# Editing an antibody against ribosomal protein S6

Target, 30S ribosomal protein S6 from Deinococcus: MNQYDLNLILNPNLSAEQLQTEREYIETAVKNAGAEITNLDDVGNRRLAYAVGKDREGYYLMYTIRAGGNPERDIATSLRLRDNVRRILVVRDRPEQRTKKA

Starting antibody Fv: VH: EVQLQQSGTVLARPGASVKMSCKASGYTFRFYAIHWVKQRPGQGLEWIGTILSFMGIISYNQKFKGKAKLTAVTSASTAYMEVSSLTNEDSAVYYCTRWGDPGDDDYDYWGQGTSVTVSS VL: DVLMTQTPLSLPVSLGDQASISCRSSQSLLDNDGNTYLEWYLQKPGQSPKLLIYKVSNRASGVPDRFSGSGSGTDFTLKISRVEAEDLGVYYCFQDGKDLTFGGGTKLEIK

Predicted structure:
């Protein structure tokens, strides 16, 4: 079983109900890719510099997931269907290299 | 309390490289962009580039592409900037900064600066 | 490139005077979202810059109400209603529209 980070930036203007709908969709997409969510950091809104992207704000969610296969493409493809999911990063976290290489 | 602690003064020779650090504390490092700003003695401020570890995004002012390299080690809550092929024009104070959150009081956090002097 | 031009370069004042600093951009800073991402910073001698004003006219946390920002489009002004000794230093305007750009600075100093 390998560990992955699933980092998402969503539409910052979602109601609590809309946000819950997206979180349920994300959970289903992860399960359908044969993966399990082990942690969620519901970070909230962050200011985005123009140089980073067009949007001035984004709602950040950070999931930790585990999978026996390679779930990255399946998760990204599924979440790309959601208009409210604006940015998707799925990266494998390796135990001996838990720090991101700079 | 949010702090950005920068590495100490550097004396360097022309043609060398310098790698400076910006260590963050008091918040979750990966969730915020770090911006780098240059200030030559007696002169104004210039944006160098921005790194957002959360999304693996690095963006440069065109003027500094190839001159500056931004990296980060998220587990150490530390951003780095390397300035290469040093000349006298690279003698400056270099700041790292993090912007405030939307919906809170909108204010910023700056490191104390790293002074780099390139001797002729 | 967005060019940011500040005037004056140096502004000598007596304590208690009103001060006015101008910032002009080479193109409109009005964003598609209806906001204008124009900020003002103060850098005191030997210190890092500190944010005073964001989105043209909003004071950052802890900034006294004697500071006010105004303007739109390409023309922006920072005013200090009564200058105090702690206000001395260099003021920078800054835009977060494209290629993040600072103005050249205005030094506020005692006559």
């Amino acid at each position: 079983m390998n560990q992955y980070d699933l980092n998402l930036i969503l539409n910052p203007n979602l109601s609590a109900e809309q946000l819950q709908t997206e979180r349920e969709y994300i959970e289903t997409a992860v399960k359908n890719a044969g993966a399990e969510i082990t942690n969620l950091d519901d970070v909230g809104n962050r200011r985005l510099a123009y140089a980073v992207g067009k949007d001035r704000e984004g709602y950040y969610l950070m999931y930790t997931i585990r999978a026996g296969g390679n779930p990255e493409r399946d998760i990204a493809t599924s979440l790309r269907l959601r208009d409210n999911v604006r940015r998707i990063l799925v990266v494998r976290d390796r135990p001996e290299q838990r720090t991101k290489k700079a | 309390e949010v702090q950005l602690q920068q590495s100490g003064t550097v004396l360097a020779r022309p043609g060398a490289s310098v790698k400076m650090s910006c260590k963050a504390s008091g918040y979750t490092f990966r969730f915020y962009a770090i911006h780098w700003v240059k200030q030559r003695p007696g002169q104004g401020l210039e944006w160098i580039g921005t790194i957002l570890s959360f999304m693996g995004i690095i963006s440069y002012n065109q003027k500094f592409k190839g001159k500056a390299k931004l990296t980060a080690v998220t587990s150490a809550s530390t951003a780095y900037m390397e300035v290469s092929s040093l000349t006298n024009e690279d003698s400056a104070v270099y700041y790292c900064t993090r912007w405030g959150d939307p919906g809170d009081d909108d204010y910023d956090y700056w490191g104390q600066g790293t002074s780099v002097t390139v001797s002729s | 490139d967005v060019l940011m031009t500040q005037t004056p370069l140096s502004l000598p004042v007596s304590l208690g005077d009103q001060a006015s600093i101008s910032c002009r951009s080479s193109q409109s800073l009005l964003d598609n979202d209806g906001n204008t991402y124009l900020e003002w910073y103060l850098q005191k001698p030997g210190q890092s810059p500190k944010l005073l004003i964001y989105k043209v006219s909003n004071r950052a946390s802890g900034v006294p109400d004697r500071f006010s920002g105004s303007g739109s489009g390409t023309d922006f002004t920072l005013k200090i209603s009564r200058v105090e000794a702690e206000d001395l230093g260099v003021y920078y305007c800054f835009q977060d529209g494209k290629d993040l750009t600072f103005g050249g600075g205005t030094k506020l100093e005692i006559k």

The site spans a face of β-strands, bearing target Asn7, Ile9, Tyr60, Met62 and Leu89, and a loop from Leu48 to Arg56, just after Arg46 and Arg47. Residues are numbered sequentially along each chain, not by an antibody scheme. Every structure and every effect on binding described here is computed, not measured. Each step edits the current lead, the best design so far, and is compared with it.

## The target's loop and adjoining arginines

Step 1 makes heavy-chain Leu52→Asp in CDR-H2, where the leucine only grazes target Val52 and Tyr60. The edit is predicted to strengthen binding and is carried forward. Asp52 hydrogen-bonds to target Tyr50 and packs against it, as heavy-chain Ile57 now does too. A polar group probably suits a spot within reach of tyrosine hydroxyls.

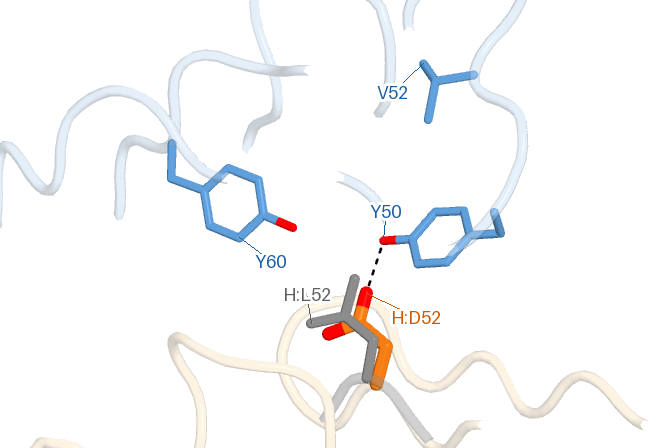
Heavy-chain Leu52→Asp beside target Tyr50, Val52 and Tyr60, with the old side chain gray, the new one orange and the target blue. In every panel, a dashed line is a polar contact in that particular model; the text follows the consensus of the predictions, so the two can differ.

Step 2 tries heavy-chain Pro102→Gly in CDR-H3. The proline rests against target Asn45, Arg46, Arg47 and Glu57. Predicted binding weakens. Glycine keeps no steady contact, and it may also loosen a loop that proline stiffens.

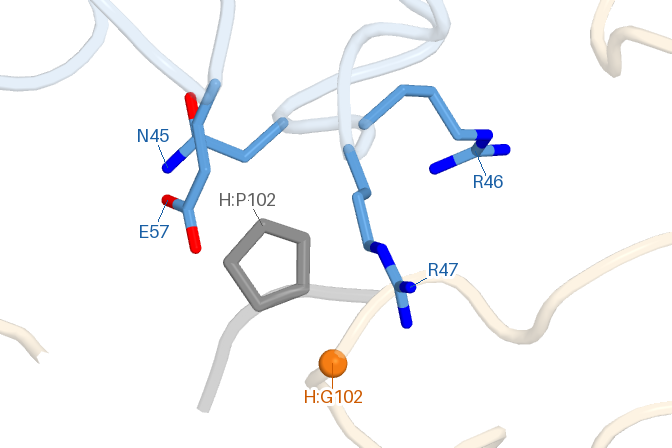
Heavy-chain Pro102→Gly with target Asn45, Arg46, Arg47 and Glu57.

Step 3 combines heavy-chain Tyr32→Glu in CDR-H1 and Trp99→Glu in CDR-H3. The tyrosine hydrogen-bonds to and packs against target Arg46, while the tryptophan lies on target Arg47 and Ala49. The pair is predicted to weaken binding sharply. No reliable complex emerges, so neither edit can be singled out, but placing acids near arginines is evidently not enough.

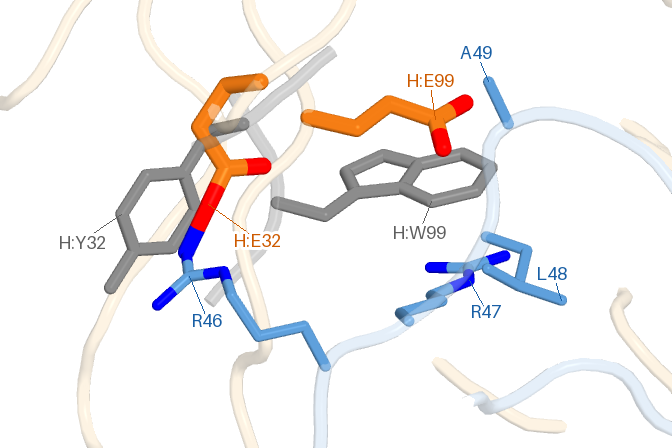
Heavy-chain Tyr32→Glu and Trp99→Glu with target Arg46, Arg47, Leu48 and Ala49.

In step 4, heavy-chain Ala33→Ile enlarges a CDR-H1 residue that just brushes target Ala49. Weaker binding is predicted. Isoleucine packs on target Leu48 and Ala49, and heavy-chain Asp108 gains a salt bridge to target Arg47. However, heavy-chain Asp101 loses its bridge to target Arg46 and Pro102 loses some packing, suggesting that the bulk displaces CDR-H3.

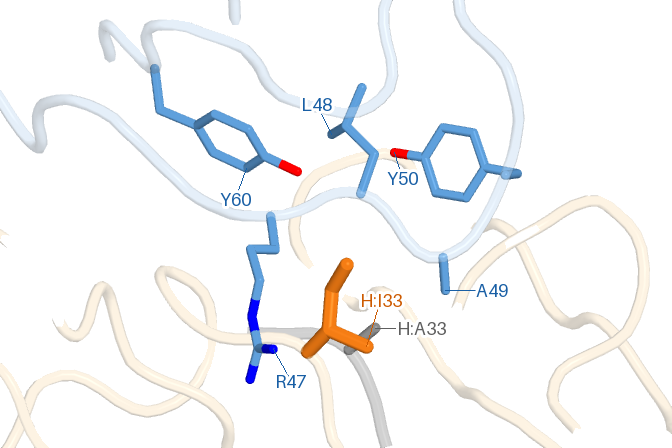
Heavy-chain Ala33→Ile with target Arg47, Leu48, Ala49 and Tyr50.

## CDR-H2 and neighbouring loops

Step 5 is heavy-chain Phe54→Leu. The CDR-H2 ring packs among target Asn7, Leu8, Ile9 and Tyr60, and its backbone hydrogen-bonds to Asn7. This is predicted to weaken binding greatly, and the model cannot place the antibody with confidence. Leucine is hydrophobic too, so the ring's size and flat shape probably matter.

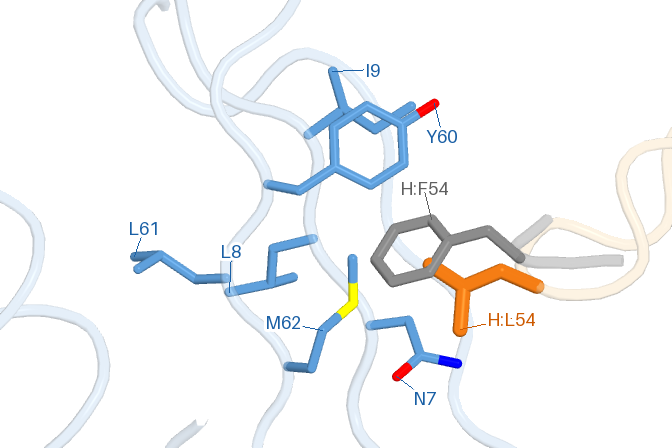
Heavy-chain Phe54→Leu with target Asn7, Leu8, Ile9, Tyr60 and Met62.

Step 6 brings heavy-chain Thr50→Arg, at a CDR-H2 position that sits against target Ala49. Predicted binding falls steeply, with no dependable pose. A long, positive side chain plausibly has no room against this stretch of the loop.

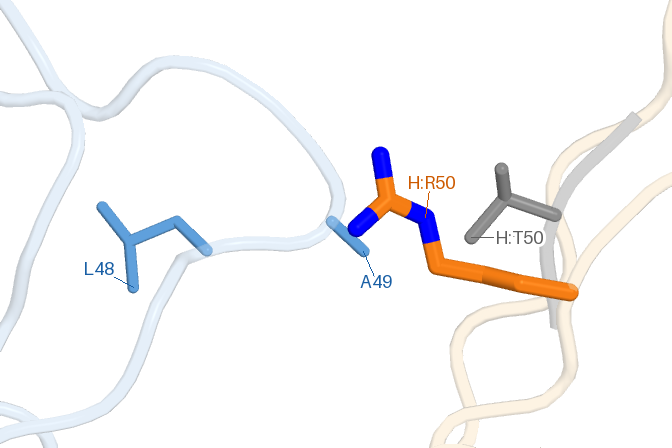
Heavy-chain Thr50→Arg with target Leu48 and Ala49.

Step 7, heavy-chain Tyr32→Ser, removes the ring that packs against and hydrogen-bonds to target Arg46. Predicted binding is essentially unchanged, and the current lead stays. Serine hardly reaches Arg46, and heavy-chain Arg98 now lies near that like charge. Gains elsewhere, including a salt bridge from light-chain Asp96 to target Arg56, may compensate.

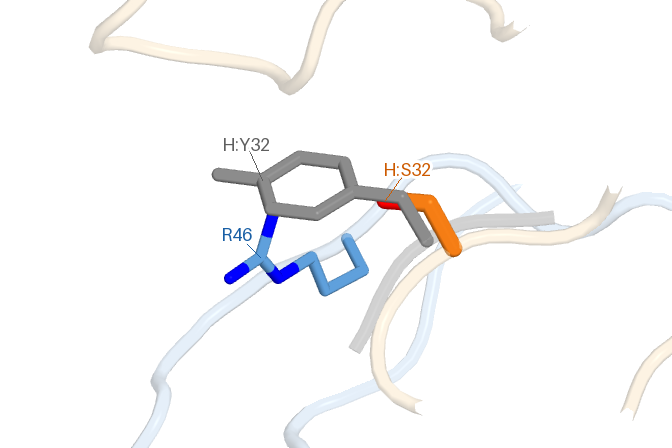
Heavy-chain Tyr32→Ser with target Arg46.

Step 8 pairs heavy-chain Arg30→Met in CDR-H1 with Trp99→Asp. The arginine packs on target Met62, and the tryptophan on target Arg47 and Ala49. Together they leave predicted binding about the same, and neither is kept. Met30 still meets Met62, but Asp99 scarcely touches Arg47. Heavy-chain Asp52 loses its hydrogen bond to target Tyr50, while light-chain Asp96 bridges to target Arg56. Opposing effects could be cancelling.

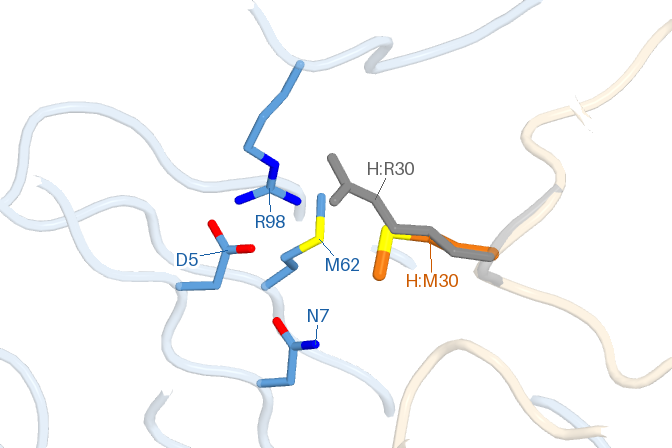
Heavy-chain Arg30→Met with target Asp5, Asn7, Met62 and Arg98.

Step 9 tests heavy-chain Met55→Trp in CDR-H2, where methionine nestles among target Ile9, Arg87, Ile88 and Leu89. The edit is predicted to weaken binding severely, and no trustworthy arrangement is found. The rigid double ring is probably too large for a space that a flexible chain can follow.

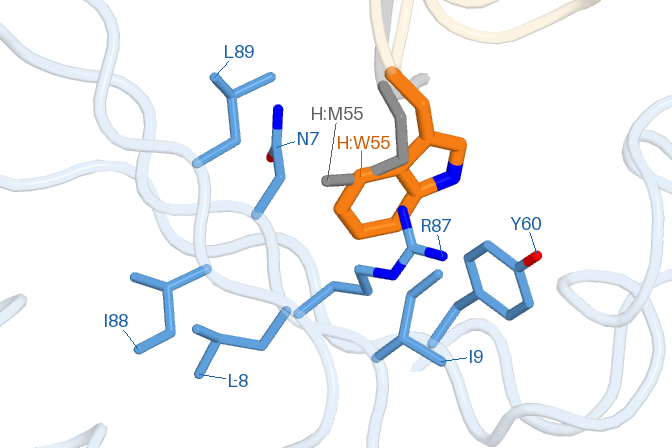
Heavy-chain Met55→Trp with target Ile9, Arg87, Ile88 and Leu89.

Step 10 joins heavy-chain Asp52→Ile and Ile57→Leu. Both original residues pack on target Tyr50, and the aspartate also hydrogen-bonds to it. Much weaker binding is predicted, with the pose left uncertain. Isoleucine cannot make that hydrogen bond, which would fit step 1, though the edit at 57 may contribute as well.

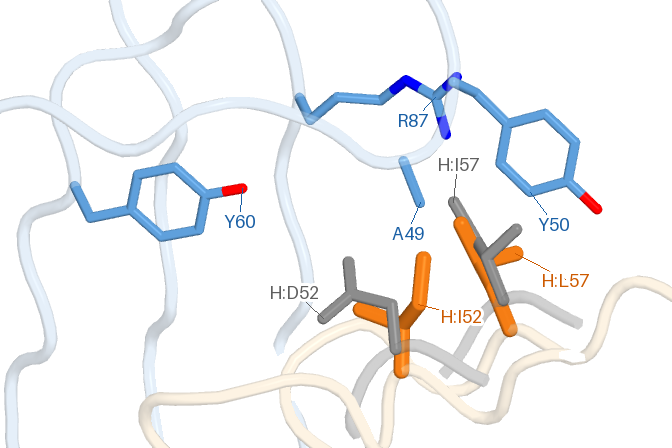
Heavy-chain Asp52→Ile and Ile57→Leu with target Ala49, Tyr50, Tyr60 and Arg87.

## CDR-L1 and the strand face

Step 11 makes light-chain Asp31→Asn in CDR-L1, where the aspartate packs against target Arg56 and forms a salt bridge with it. The edit is predicted to strengthen binding and joins the current lead. Asn31 hydrogen-bonds to the backbone of target Lys54, and heavy-chain Asp52 gains a hydrogen bond to target Tyr60. An amide can donate to a backbone carbonyl, which may be worth more here than an exposed charge pair.

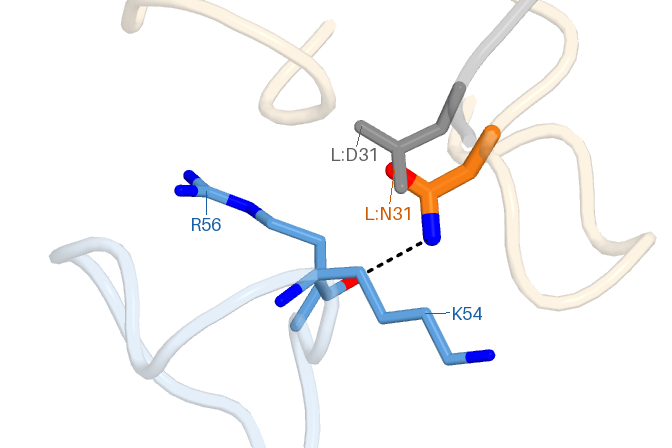
Light-chain Asp31→Asn with target Lys54 and Arg56.

Step 12 combines heavy-chain Met55→Phe and Pro102→Phe. The methionine touches target Asn7, Ile9 and Arg87 through Leu89, while the proline touches target Asn45 through Arg47 and Glu57. Predicted binding is weaker. Phe55 trades Ile88 for Leu8, Phe102 keeps only Arg47 and Glu57, and the bond from heavy-chain Asp52 to target Tyr60 disappears. Either ring could be disturbing the fit.

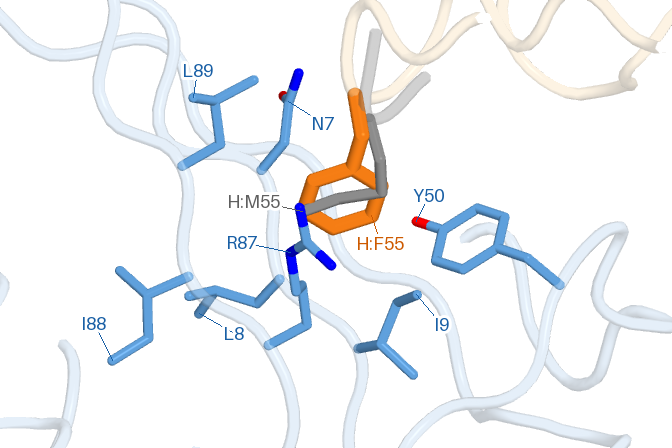
Heavy-chain Met55→Phe with target Asn7, Leu8, Ile9, Arg87, Ile88 and Leu89.

Step 13 is heavy-chain Arg30→Lys, at the residue resting on target Met62. Stronger binding is predicted, so the lysine stays. It packs on Met62 just as arginine does, and heavy-chain Met55 loses touch with target Asn7. These contacts do not explain the gain.

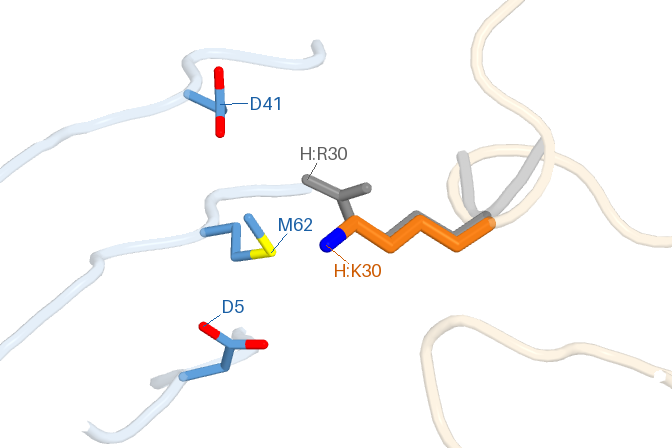
Heavy-chain Arg30→Lys with target Asp5, Asp41 and Met62.

Step 14 introduces heavy-chain Gly56→Arg in CDR-H2 and light-chain Asn32→Glu in CDR-L1. The glycine has no steady contact, and the asparagine only skims target Lys54. The pair is predicted to strengthen binding, and both are carried forward. Heavy-chain Arg56 lies across target Leu89 and Val91, while light-chain Glu32 packs against Lys54, an opposite charge. Added contact at the edges probably helps, though the credit cannot be divided.

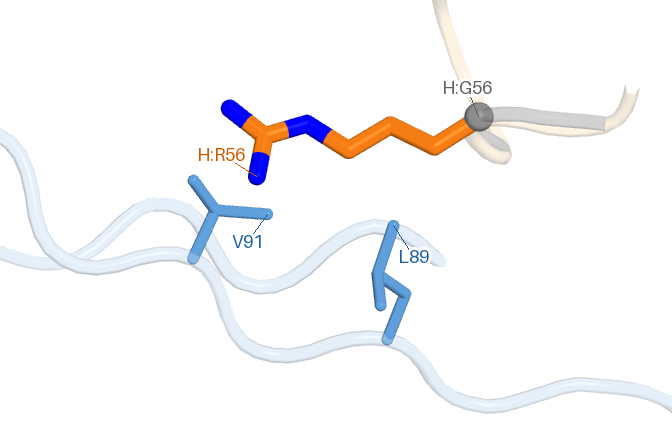
Heavy-chain Gly56→Arg with target Leu89 and Val91.

## Around target Arg46 and Arg47

Step 15 tries heavy-chain Tyr32→Asp, replacing the ring that packs on and hydrogen-bonds to target Arg46. It is predicted to weaken binding markedly. Asp32 does form a salt bridge with Arg46, but heavy-chain Phe31 loses its backbone hydrogen bond to that residue. The links from heavy-chain Asp52 to target Tyr60 and from heavy-chain Asp108 to target Arg47 also go. Since serine is tolerated, the charge is a likelier cause than the missing ring, which would also fit step 3.

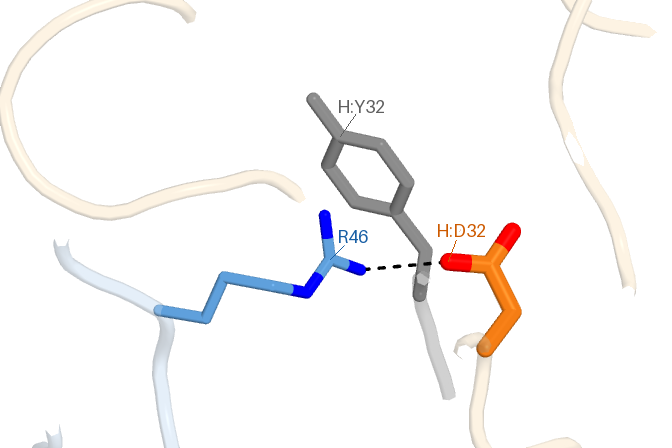
Heavy-chain Tyr32→Asp with target Arg46.

In step 16, heavy-chain Trp99→Gln replaces the ring lying against target Arg47. Predicted binding declines. Glutamine still packs on Arg47, but heavy-chain Asp108 loses its salt bridge there, and heavy-chain Asp52 its bond to target Tyr60. Tryptophan may help organize its neighbours, although step 8 shows it can be replaced in another context.

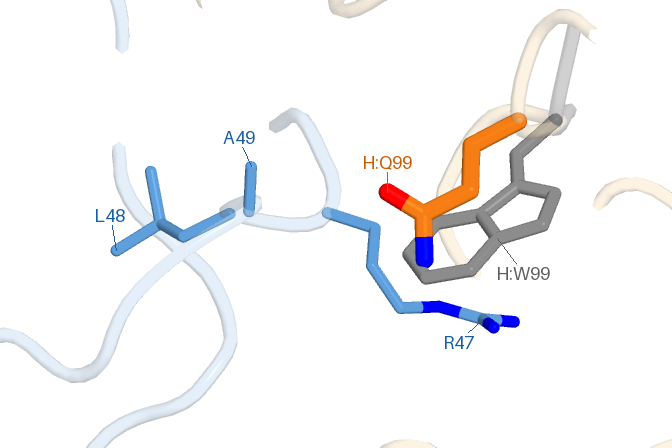
Heavy-chain Trp99→Gln with target Arg47, Leu48 and Ala49.

Step 17 makes heavy-chain Asp101→Gln in CDR-H3, where the aspartate forms a salt bridge with target Arg46. Predicted binding holds roughly level, and the current lead is retained. Glutamine packs on target Asn45 and hydrogen-bonds to the backbone of target Arg47, apparently an even exchange.

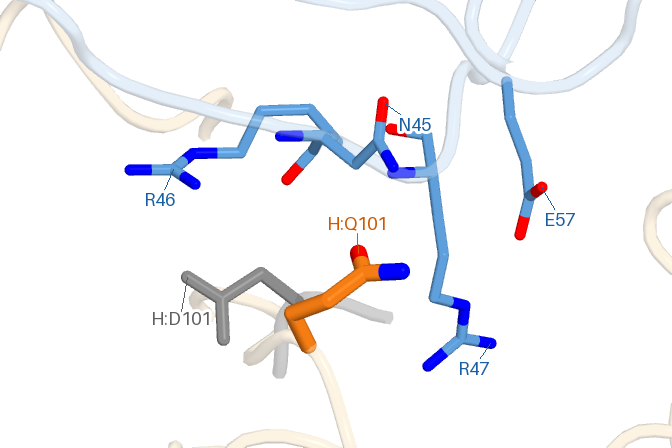
Heavy-chain Asp101→Gln with target Asn45, Arg46, Arg47 and Glu57.

## The whole interface

The best design comes from step 14: VH: EVQLQQSGTVLARPGASVKMSCKASGYTFKFYAIHWVKQRPGQGLEWIGTIDSFMRIISYNQKFKGKAKLTAVTSASTAYMEVSSLTNEDSAVYYCTRWGDPGDDDYDYWGQGTSVTVSS VL: DVLMTQTPLSLPVSLGDQASISCRSSQSLLNEDGNTYLEWYLQKPGQSPKLLIYKVSNRASGVPDRFSGSGSGTDFTLKISRVEAEDLGVYYCFQDGKDLTFGGGTKLEIK

It carries heavy-chain Arg30→Lys, Leu52→Asp and Gly56→Arg, with light-chain Asp31→Asn and Asn32→Glu. It is predicted to bind far more strongly than the start. Its interface is modelled with confidence and includes a salt bridge from heavy-chain Lys30 to target Asp5.

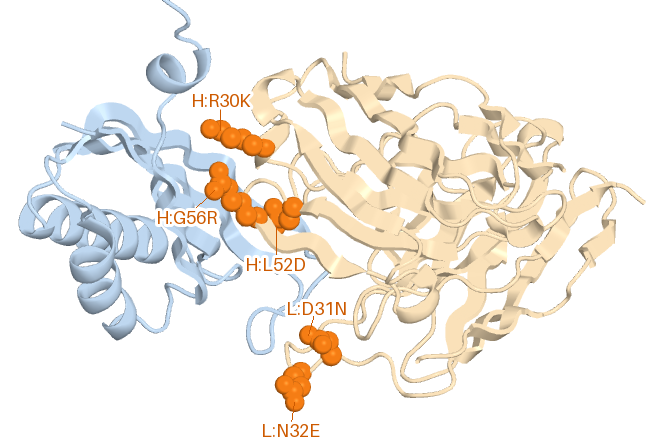
The final complex, with the target pale blue, the antibody pale orange and side chains that differ from the start as orange spheres.

On the strand face, the predictions favor an aromatic ring at heavy-chain 54, a flexible methionine at 55 and lysine at 30. Against the target's loop, they favor small residues at heavy-chain 33 and 50, a hydrogen-bonding aspartate at heavy-chain 52 and an amide at light-chain 31. Arginine at heavy-chain 56 and glutamate at light-chain 32 are favored as a pair.

Around target Arg46 and Arg47, the predictions favor keeping heavy-chain Pro102 and Trp99, while heavy-chain 32 accepts tyrosine or serine and 101 accepts aspartate or glutamine. They argue against extra bulk at heavy-chain 33, 50 and 55, and against an acid at heavy-chain 32. Despite this site's many arginines, a salt bridge is a poor guide unless the surrounding packing and hydrogen bonds survive with it.